# A nanobody against a DUF2285 domain-containing protein

The target is a DUF2285 domain-containing protein from Sandaracinobacter neustonicus.

Target sequence: MVESSPVTLDEPPAAEAITAYDHAHLTLYLQLLDFAQCGGDWQQGVREIFEADPTIDPERSRHVYEAHLARARWISEKGYRGLVSGS

Starting nanobody, numbered sequentially along the chain: EVQLVESGGGLVQPGGSLRLSCAASDYTISGNTMGWYRQAPGKGREFVAAISSGGFTIYADSVKGRFTISRDNSKNTVYLQMNSLRAEDTAVYYCAAFRFGRRLTYYWGQGTQVTVSS

Folding the sequences together gives this model.
């Protein structure tokens, strides 16, 4: 099996089950969940987690951040406590 | 340098249980994501489970409901409780430590063999 660097889309594919895209981005999802739980803002998340410059295209960058965080919350088992809702 | 040492593997009957441990040294697991992967002979490594520093968990579909990942930061150790084991769970199980940064970077342990055989 040959692994390649995962491609990051603007939104994770919408599905009722974990997708191949989700499997390729599991670590990113966990980083986002921890980052958001600690009160991190989306600009810092784009810089540190997505390794991108949030000032270049801020509307797109914010959308990418929020879409992946939302997907991460959906697939995470810790989400049962509701703390991942954006505190 | 960074060392991850897995233990708890062995031979078990289908339907049985095992608890794997991963002790880390020269690497503090607190604040970092930890995980388990497995590799059956002749196959690539397969994701099993991961746990974030904040306690969020993700499981491969094939193990969800049967395996539980947990961590004990005070012992610098990660666990994998494996219940309802099946023959297809037979593999070498590797602990993984993930580094936050530009690229995902892994440290791997030496592995512990789990064999599920009747």
């Amino acid at each position: 099996m040959v692994e390649s660097s995962p491609v990051t889309l603007d939104e994770p594919p919408a599905a009722e089950a974990i997708t191949a895209y989700d499997h390729a981005h599991l670590t990113l999802y966990l980083q986002l969940l921890d980052f958001a739980q600690c009160g991190g803002d989306w600009q810092q998340g784009v810089r540190e987690i997505f390794e991108a410059d949030p000032t270049i295209d801020p509307e797109r960058s914010r959308h990418v951040y929020e879409a992946h965080l939302a997907r991460a919350r959906w697939i995470s088992e810790k989400g049962y406590r509701g703390l991942v809702s954006g505190s | 340098e960074v060392q991850l040492v897995e233990s708890g593997g062995g031979l078990v009957q289908p339907g049985g249980s095992l608890r794997l441990s991963c002790a880390a040294s020269d690497y503090t697991i607190s604040g970092n994501t930890m995980g388990w992967y497995r590799q059956a002979p002749g196959k690539g490594r397969e994701f099993v489970a991961a746990i974030s520093s904040g306690g969020f968990t993700i499981y491969a579909d094939s193990v969800k409901g049967r395996f539980t990942i947990s961590r004990d930061n005070s012992k610098n150790t990660v666990y994998l409780q494996m219940n309802s084991l099946r023959a297809e769970d037979t593999a070498v199980y590797y602990c993984a430590a993930f580094r936050f940064g530009r690229r995902l970077t892994y440290y791997w342990g030496q592995g512990t063999q789990v064999t599920v055989s009747s």

Every structure here is predicted, and every outcome comes from comparing computed interfaces rather than from measurement.

## The CDR2 and CDR3 face

Step 1. What happens when the nanobody takes A50V in CDR2 and G101S in CDR3?

Result: Predicted affinity increases, and this variant becomes the parent sequence. A50 only grazes target L30, whereas the larger valine rests against it, plausibly improving the hydrophobic fit. S101 gives up glycine's faint contacts with target Q31 and E51. The binder also shifts: T57 hydrogen-bonds to the backbone of target E77, I58 reaches target S76, and R102 leaves target E51. Neither substitution can be credited alone.

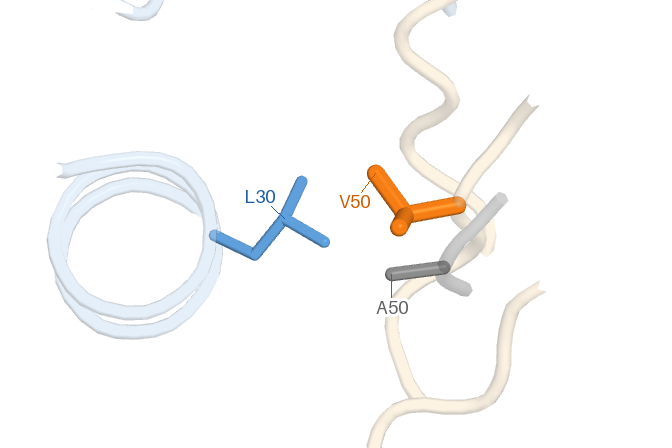
A50V beside target L30, with the old side chain gray, the new one orange and target residues blue. These views use one predicted model apiece and draw its polar contacts as dashes; the description keeps to bonds found in a majority of the models.

Step 2. How does CDR2 respond to two charges, I51E and F56K?

Result: Computed binding goes down sharply, and the model cannot place the binder reliably. In the parent sequence, F56 lies against target L33, Q37 and K78, while I51 just brushes target L30. Lysine may suit the ring's partly hydrophobic site poorly, and glutamate at the usually inward-facing position 51 could disturb the nanobody itself.

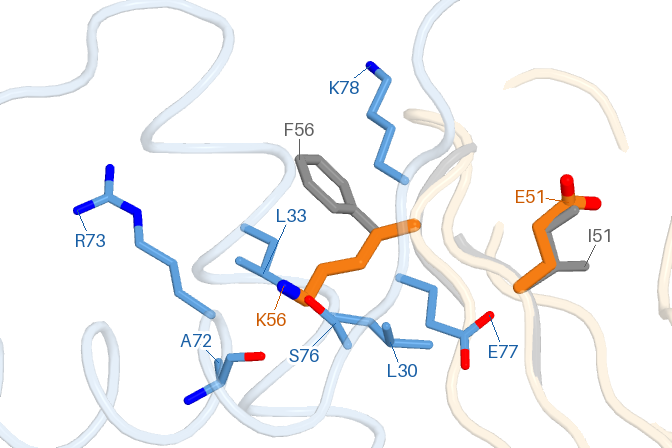
F56K and I51E overlaid on the parent's pose, near target L30, L33, E77 and K78.

Step 3. Is there room in CDR2 for G55Q and I58Y?

Result: The pair is predicted to be severely damaging, with no dependable binding position. I58 nestles among target L26, Y29, L30, I75 and S76, a largely hydrophobic pocket that may be too tight for tyrosine. G55 sits lightly beside target E77 and K78, and glutamine would restrict the backbone shapes open to that turn.

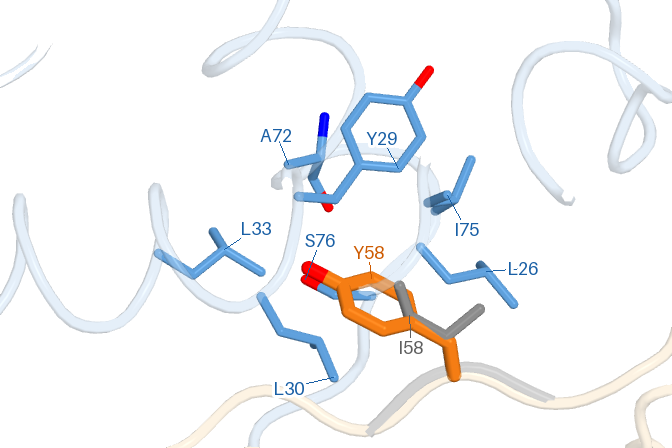
I58Y overlaid on the parent's pose, among target L26, Y29, L30, I75 and S76.

Step 4. What do S52R, G54T and T57R do to the same loop?

Result: The variant is predicted to bind far worse, and its placement is uncertain. All three original residues make hydrogen bonds: S52 to target D34, the G54 backbone to target D34 and K78, and T57 to target E77. Arginine might seem a natural partner for acidic residues, but S52 also presses against target L30, probably leaving little space for it.

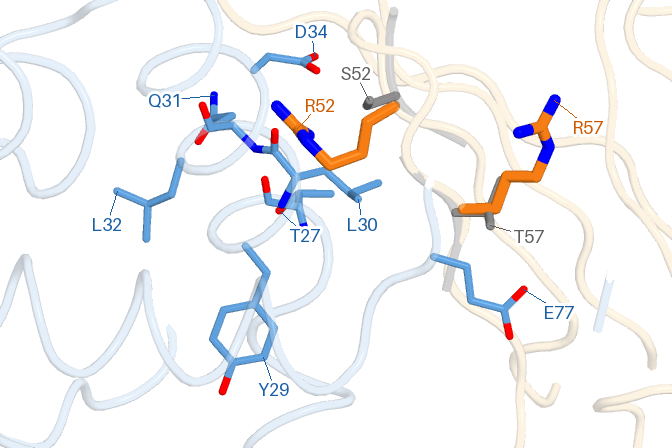
S52R and T57R overlaid on the parent's pose, near target L30, D34 and E77.

Step 5. What if V50A restores the original alanine while CDR3 takes F98Y?

Result: Predicted affinity decreases. Position 50 returns to a glancing contact with target L30, while Y98 meets target T27 just as phenylalanine does. The binder moves, and G54 and F56 both lose target K78. The pattern fits a useful role for valine, although the tyrosine may share the blame.

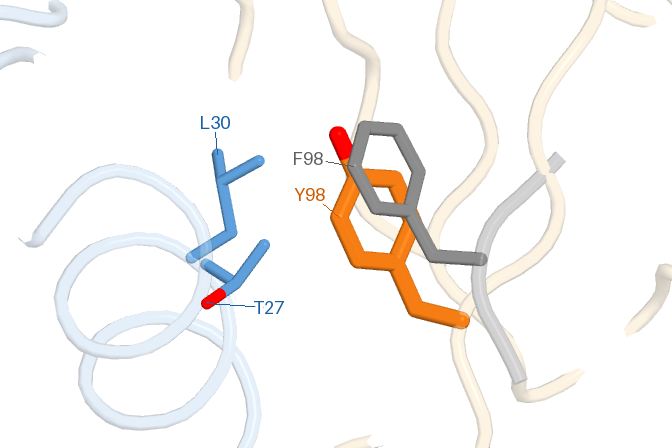
F98Y with target T27 and L30.

Step 6. How does S52T in CDR2 fare together with F98W and Y106F in CDR3?

Result: The combination is predicted to be strongly deleterious, leaving no trustworthy complex. In the parent sequence, F98 leans on target T27 and Y106 only skims it. Threonine keeps the hydroxyl that S52 offers target D34, but its extra methyl could crowd target L30. The bulkier tryptophan is another possible cause.

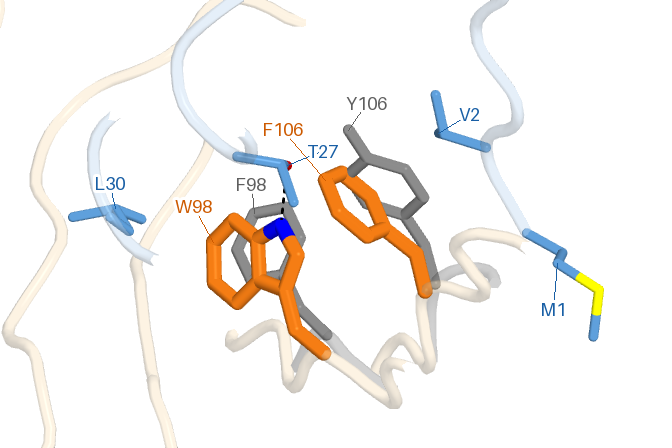
F98W and Y106F with target M1, V2, T27 and L30.

## Around the tip of CDR2

Step 7. What follows from T33P in CDR1 and G54L at the tip of CDR2?

Result: Computed binding goes up, making this the new parent sequence. L54 keeps the backbone hydrogen bond to target D34, though not the one to K78, and lays its side chain against target D34 and Q37. P33 has less contact with target L30 than threonine does. Nearby, S53 loses its side-chain bond to target D34, while in CDR3 F100 gains target T27. The surface covered by leucine may outweigh the losses, but proline could also help by stiffening CDR1.

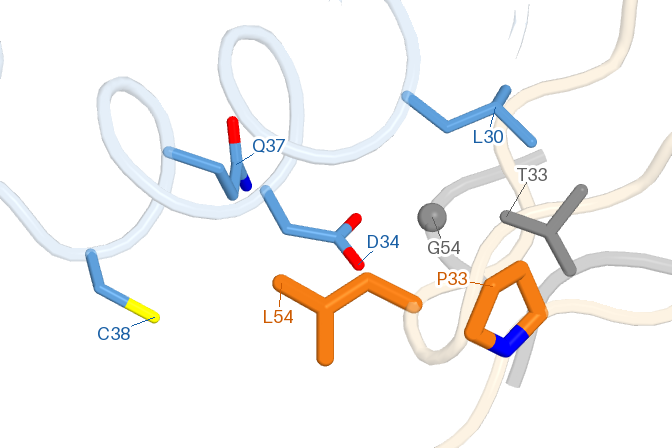
G54L and T33P with target L30, D34, Q37 and C38.

Step 8. Can the binder accommodate S52M in CDR2 and R102K in CDR3?

Result: Predicted affinity decreases steeply, and no convincing arrangement emerges. R102 has no lasting target contact in the parent sequence, and lysine preserves its charge. Suspicion therefore falls on methionine, which needs more room beside target L30 and cannot replace serine's hydrogen bond to target D34.

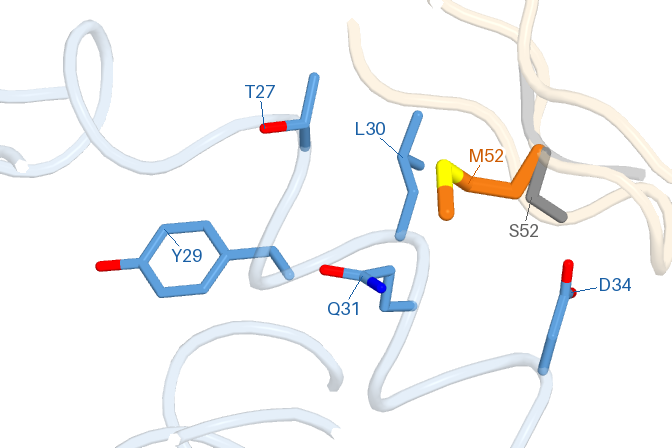
S52M overlaid on the parent's pose, near target L30, Q31 and D34.

Step 9. What is the effect of L54D at the CDR2 tip, combined with V50A and F98Y?

Result: This variant is predicted to bind much worse, with no well-defined position on the target. V50A and F98Y, at the contacts with target L30 and T27, are already unfavorable as a pair in step 5. Aspartate additionally replaces the leucine that covers target D34 and Q37, and would probably be repelled by D34. The different parent sequences prevent a clean estimate of its share.

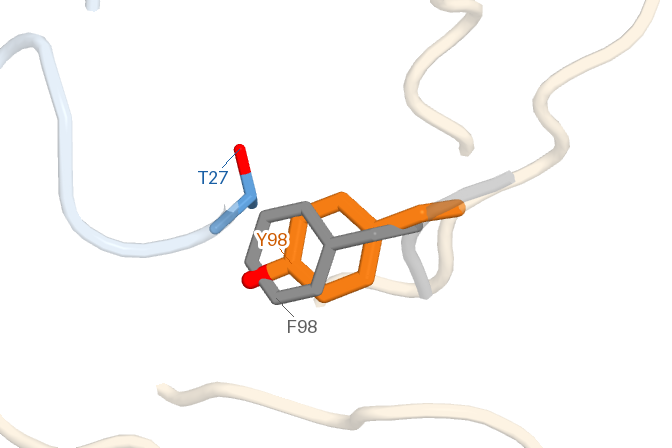
F98Y overlaid on the parent's pose, beside target T27.

Step 10. And if the CDR2 tip carries L54H and F56Y?

Result: Computed binding goes down. H54 preserves leucine's contacts and adds a side-chain hydrogen bond to target D34. Y56 stays on target L33 and Q37, reaches K78 and hydrogen-bonds to Q37, while S53 regains its side-chain bond to target D34. These contacts do not explain the decline. One possibility is that the new bonds fail to repay the cost of taking polar groups out of water.

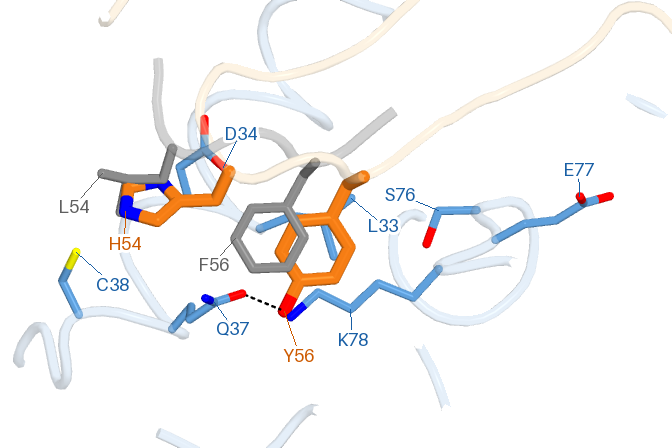
F56Y and L54H with target L33, D34, Q37 and K78.

Step 11. Where do S53Y and F56G in CDR2, plus R103K in CDR3, take the design?

Result: Together they are predicted to be highly damaging, and the model finds no credible docking. Glycine removes the ring that covers target L33 and Q37, while tyrosine adds bulk where the S53 backbone bonds to target D34. Either could unsettle the loop. R103 has only a marginal contact with target E3, so its replacement seems a less likely cause.

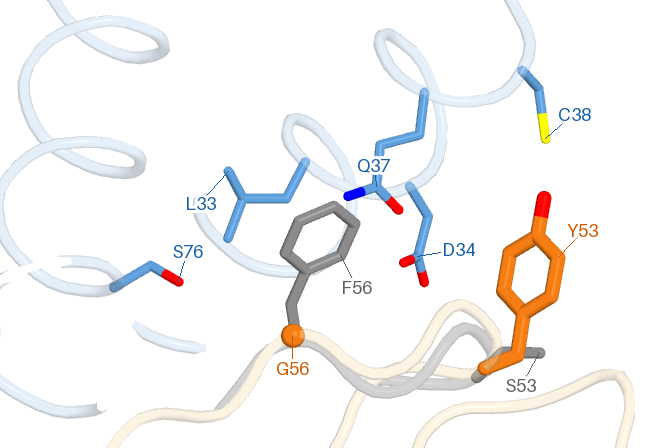
F56G and S53Y with target L33, D34, Q37 and C38.

## The flanks of CDR2 and the CDR3 loop

Step 12. What comes of pairing F56I in CDR2 with F98W in CDR3?

Result: Predicted affinity decreases greatly. I56 retains target L33 but loses Q37, suggesting that a short, branched side chain cannot span the ring's site. W98 still meets target T27. I58 loses target Y29, and framework D61 trades contact with target I18 for a salt bridge to target K78, which apparently does not compensate.

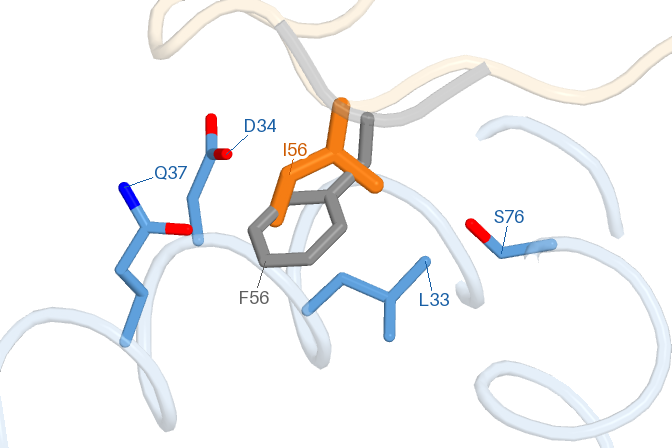
F56I with target L33, D34, Q37 and S76.

Step 13. Does F56I behave differently alongside another CDR2 substitution, I51L?

Result: This pair is also predicted to bind far worse, now without a reliable placement. I51 hardly reaches target L30, so leucine would more likely act through the loop's internal packing. The feature shared with step 12 is removal of the ring from target L33 and Q37, which strengthens the case for F56 without isolating it.

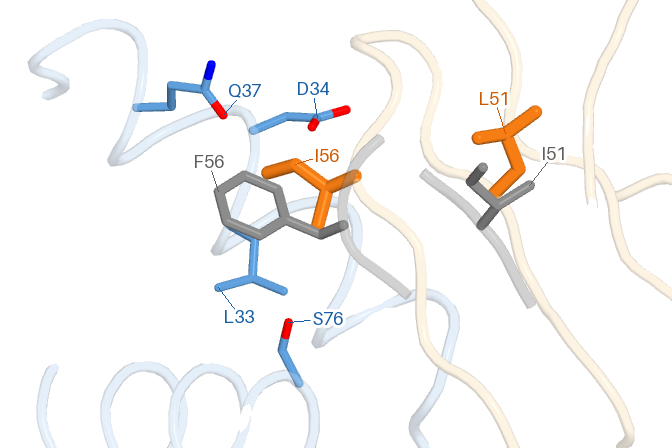
F56I and I51L with target L33, D34, Q37 and S76.

Step 14. How much do F100Y and S101K in CDR3 matter?

Result: They are predicted to be neutral, and the parent sequence stays. Y100 keeps phenylalanine's contact with target Q31 but loses T27. Neither serine nor lysine at 101 engages the target consistently. This stretch of CDR3 appears fairly permissive.

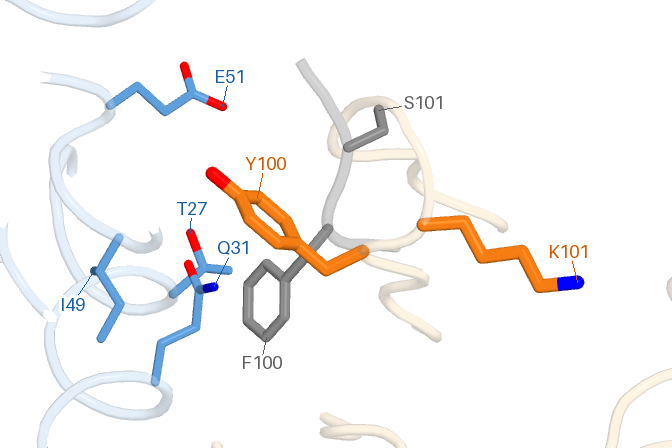
F100Y and S101K with target T27, Q31, I49 and E51.

Step 15. What about V50T and F56W, both in CDR2?

Result: The substitutions are predicted to be deleterious. T50 still meets target L30, but brings a hydroxyl to a hydrophobic contact. W56 remains on target L33 and exchanges close packing with Q37 for a hydrogen bond. The binder shifts, and D61 loses target I18. Added polarity or the larger ring could be responsible.

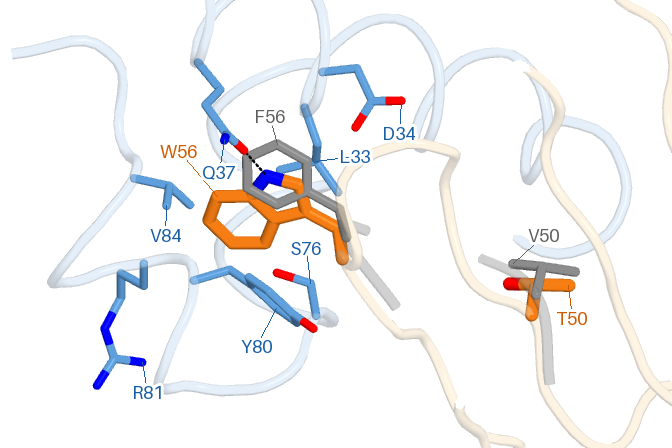
F56W and V50T with target L33, D34, Q37 and Y80.

Step 16. What happens with T57V in CDR2 and F98G and F100L in CDR3?

Result: The variant is predicted to bind better and is carried forward. Where T57 has a backbone hydrogen bond to target S76, V57 pairs backbone to backbone with target E77 and also rests against it. G98 and L100 give up the rings' contacts with target T27 and Q31. The binder shifts, so a smaller CDR3 may let CDR2 settle more favorably, although the three contributions cannot be separated.

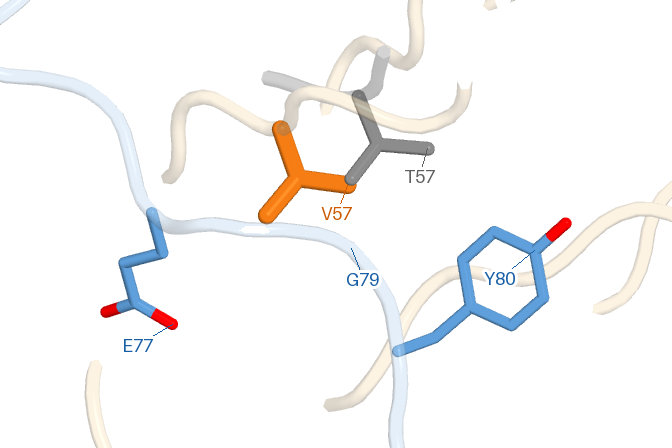
T57V with target E77, G79 and Y80.

## The interface as a whole

The best design comes from step 16 and carries T33P, A50V, G54L, T57V, F98G, F100L and G101S. Its predicted affinity is far above that of the starting nanobody, and its interface is modelled with confidence.

Final sequence: EVQLVESGGGLVQPGGSLRLSCAASDYTISGNPMGWYRQAPGKGREFVAVISSLGFVIYADSVKGRFTISRDNSKNTVYLQMNSLRAEDTAVYYCAAGRLSRRLTYYWGQGTQVTVSS

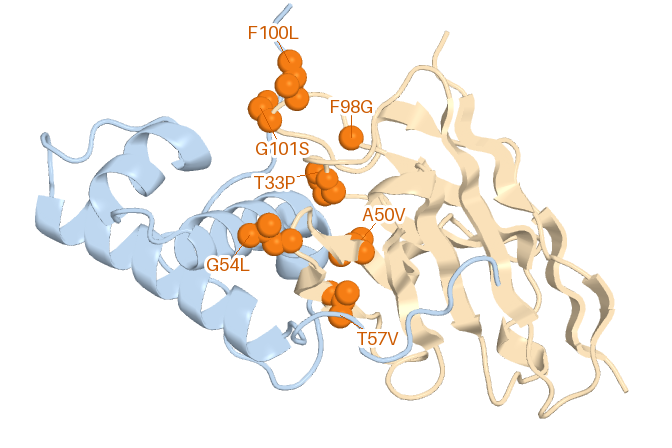
The final complex, with the target pale blue, the binder pale orange and side chains that differ from the start as orange spheres.

The predictions favor an interface carried mainly by CDR2, with the caution that every step changes several residues at once. Hydrophobic side chains cover the target's helical face: binder V50 meets L26 and L30, I58 fits among L26, Y29, L30, I75 and S76, and framework F47 meets I18, H23 and L26. Phenylalanine is preferred at binder position 56, over target L33 and Q37, since every variant replacing it fares worse.

Target D34 takes hydrogen bonds from the small side chain of binder S52 and the backbones of S53 and L54, with leucine covering it. Binder G55 and V57 pair their backbones with target G79 and E77. CDR3 supplies polar links, from S101 to target Q31, L104 to T27 and R102 to E51, and appears not to need rings at 98 or 100.

The predictions argue against added bulk at binder positions 52, 53 and 58, replacement of I51, a negative charge at 54, and trading well-fitted hydrophobic side chains for extra hydrogen bonds.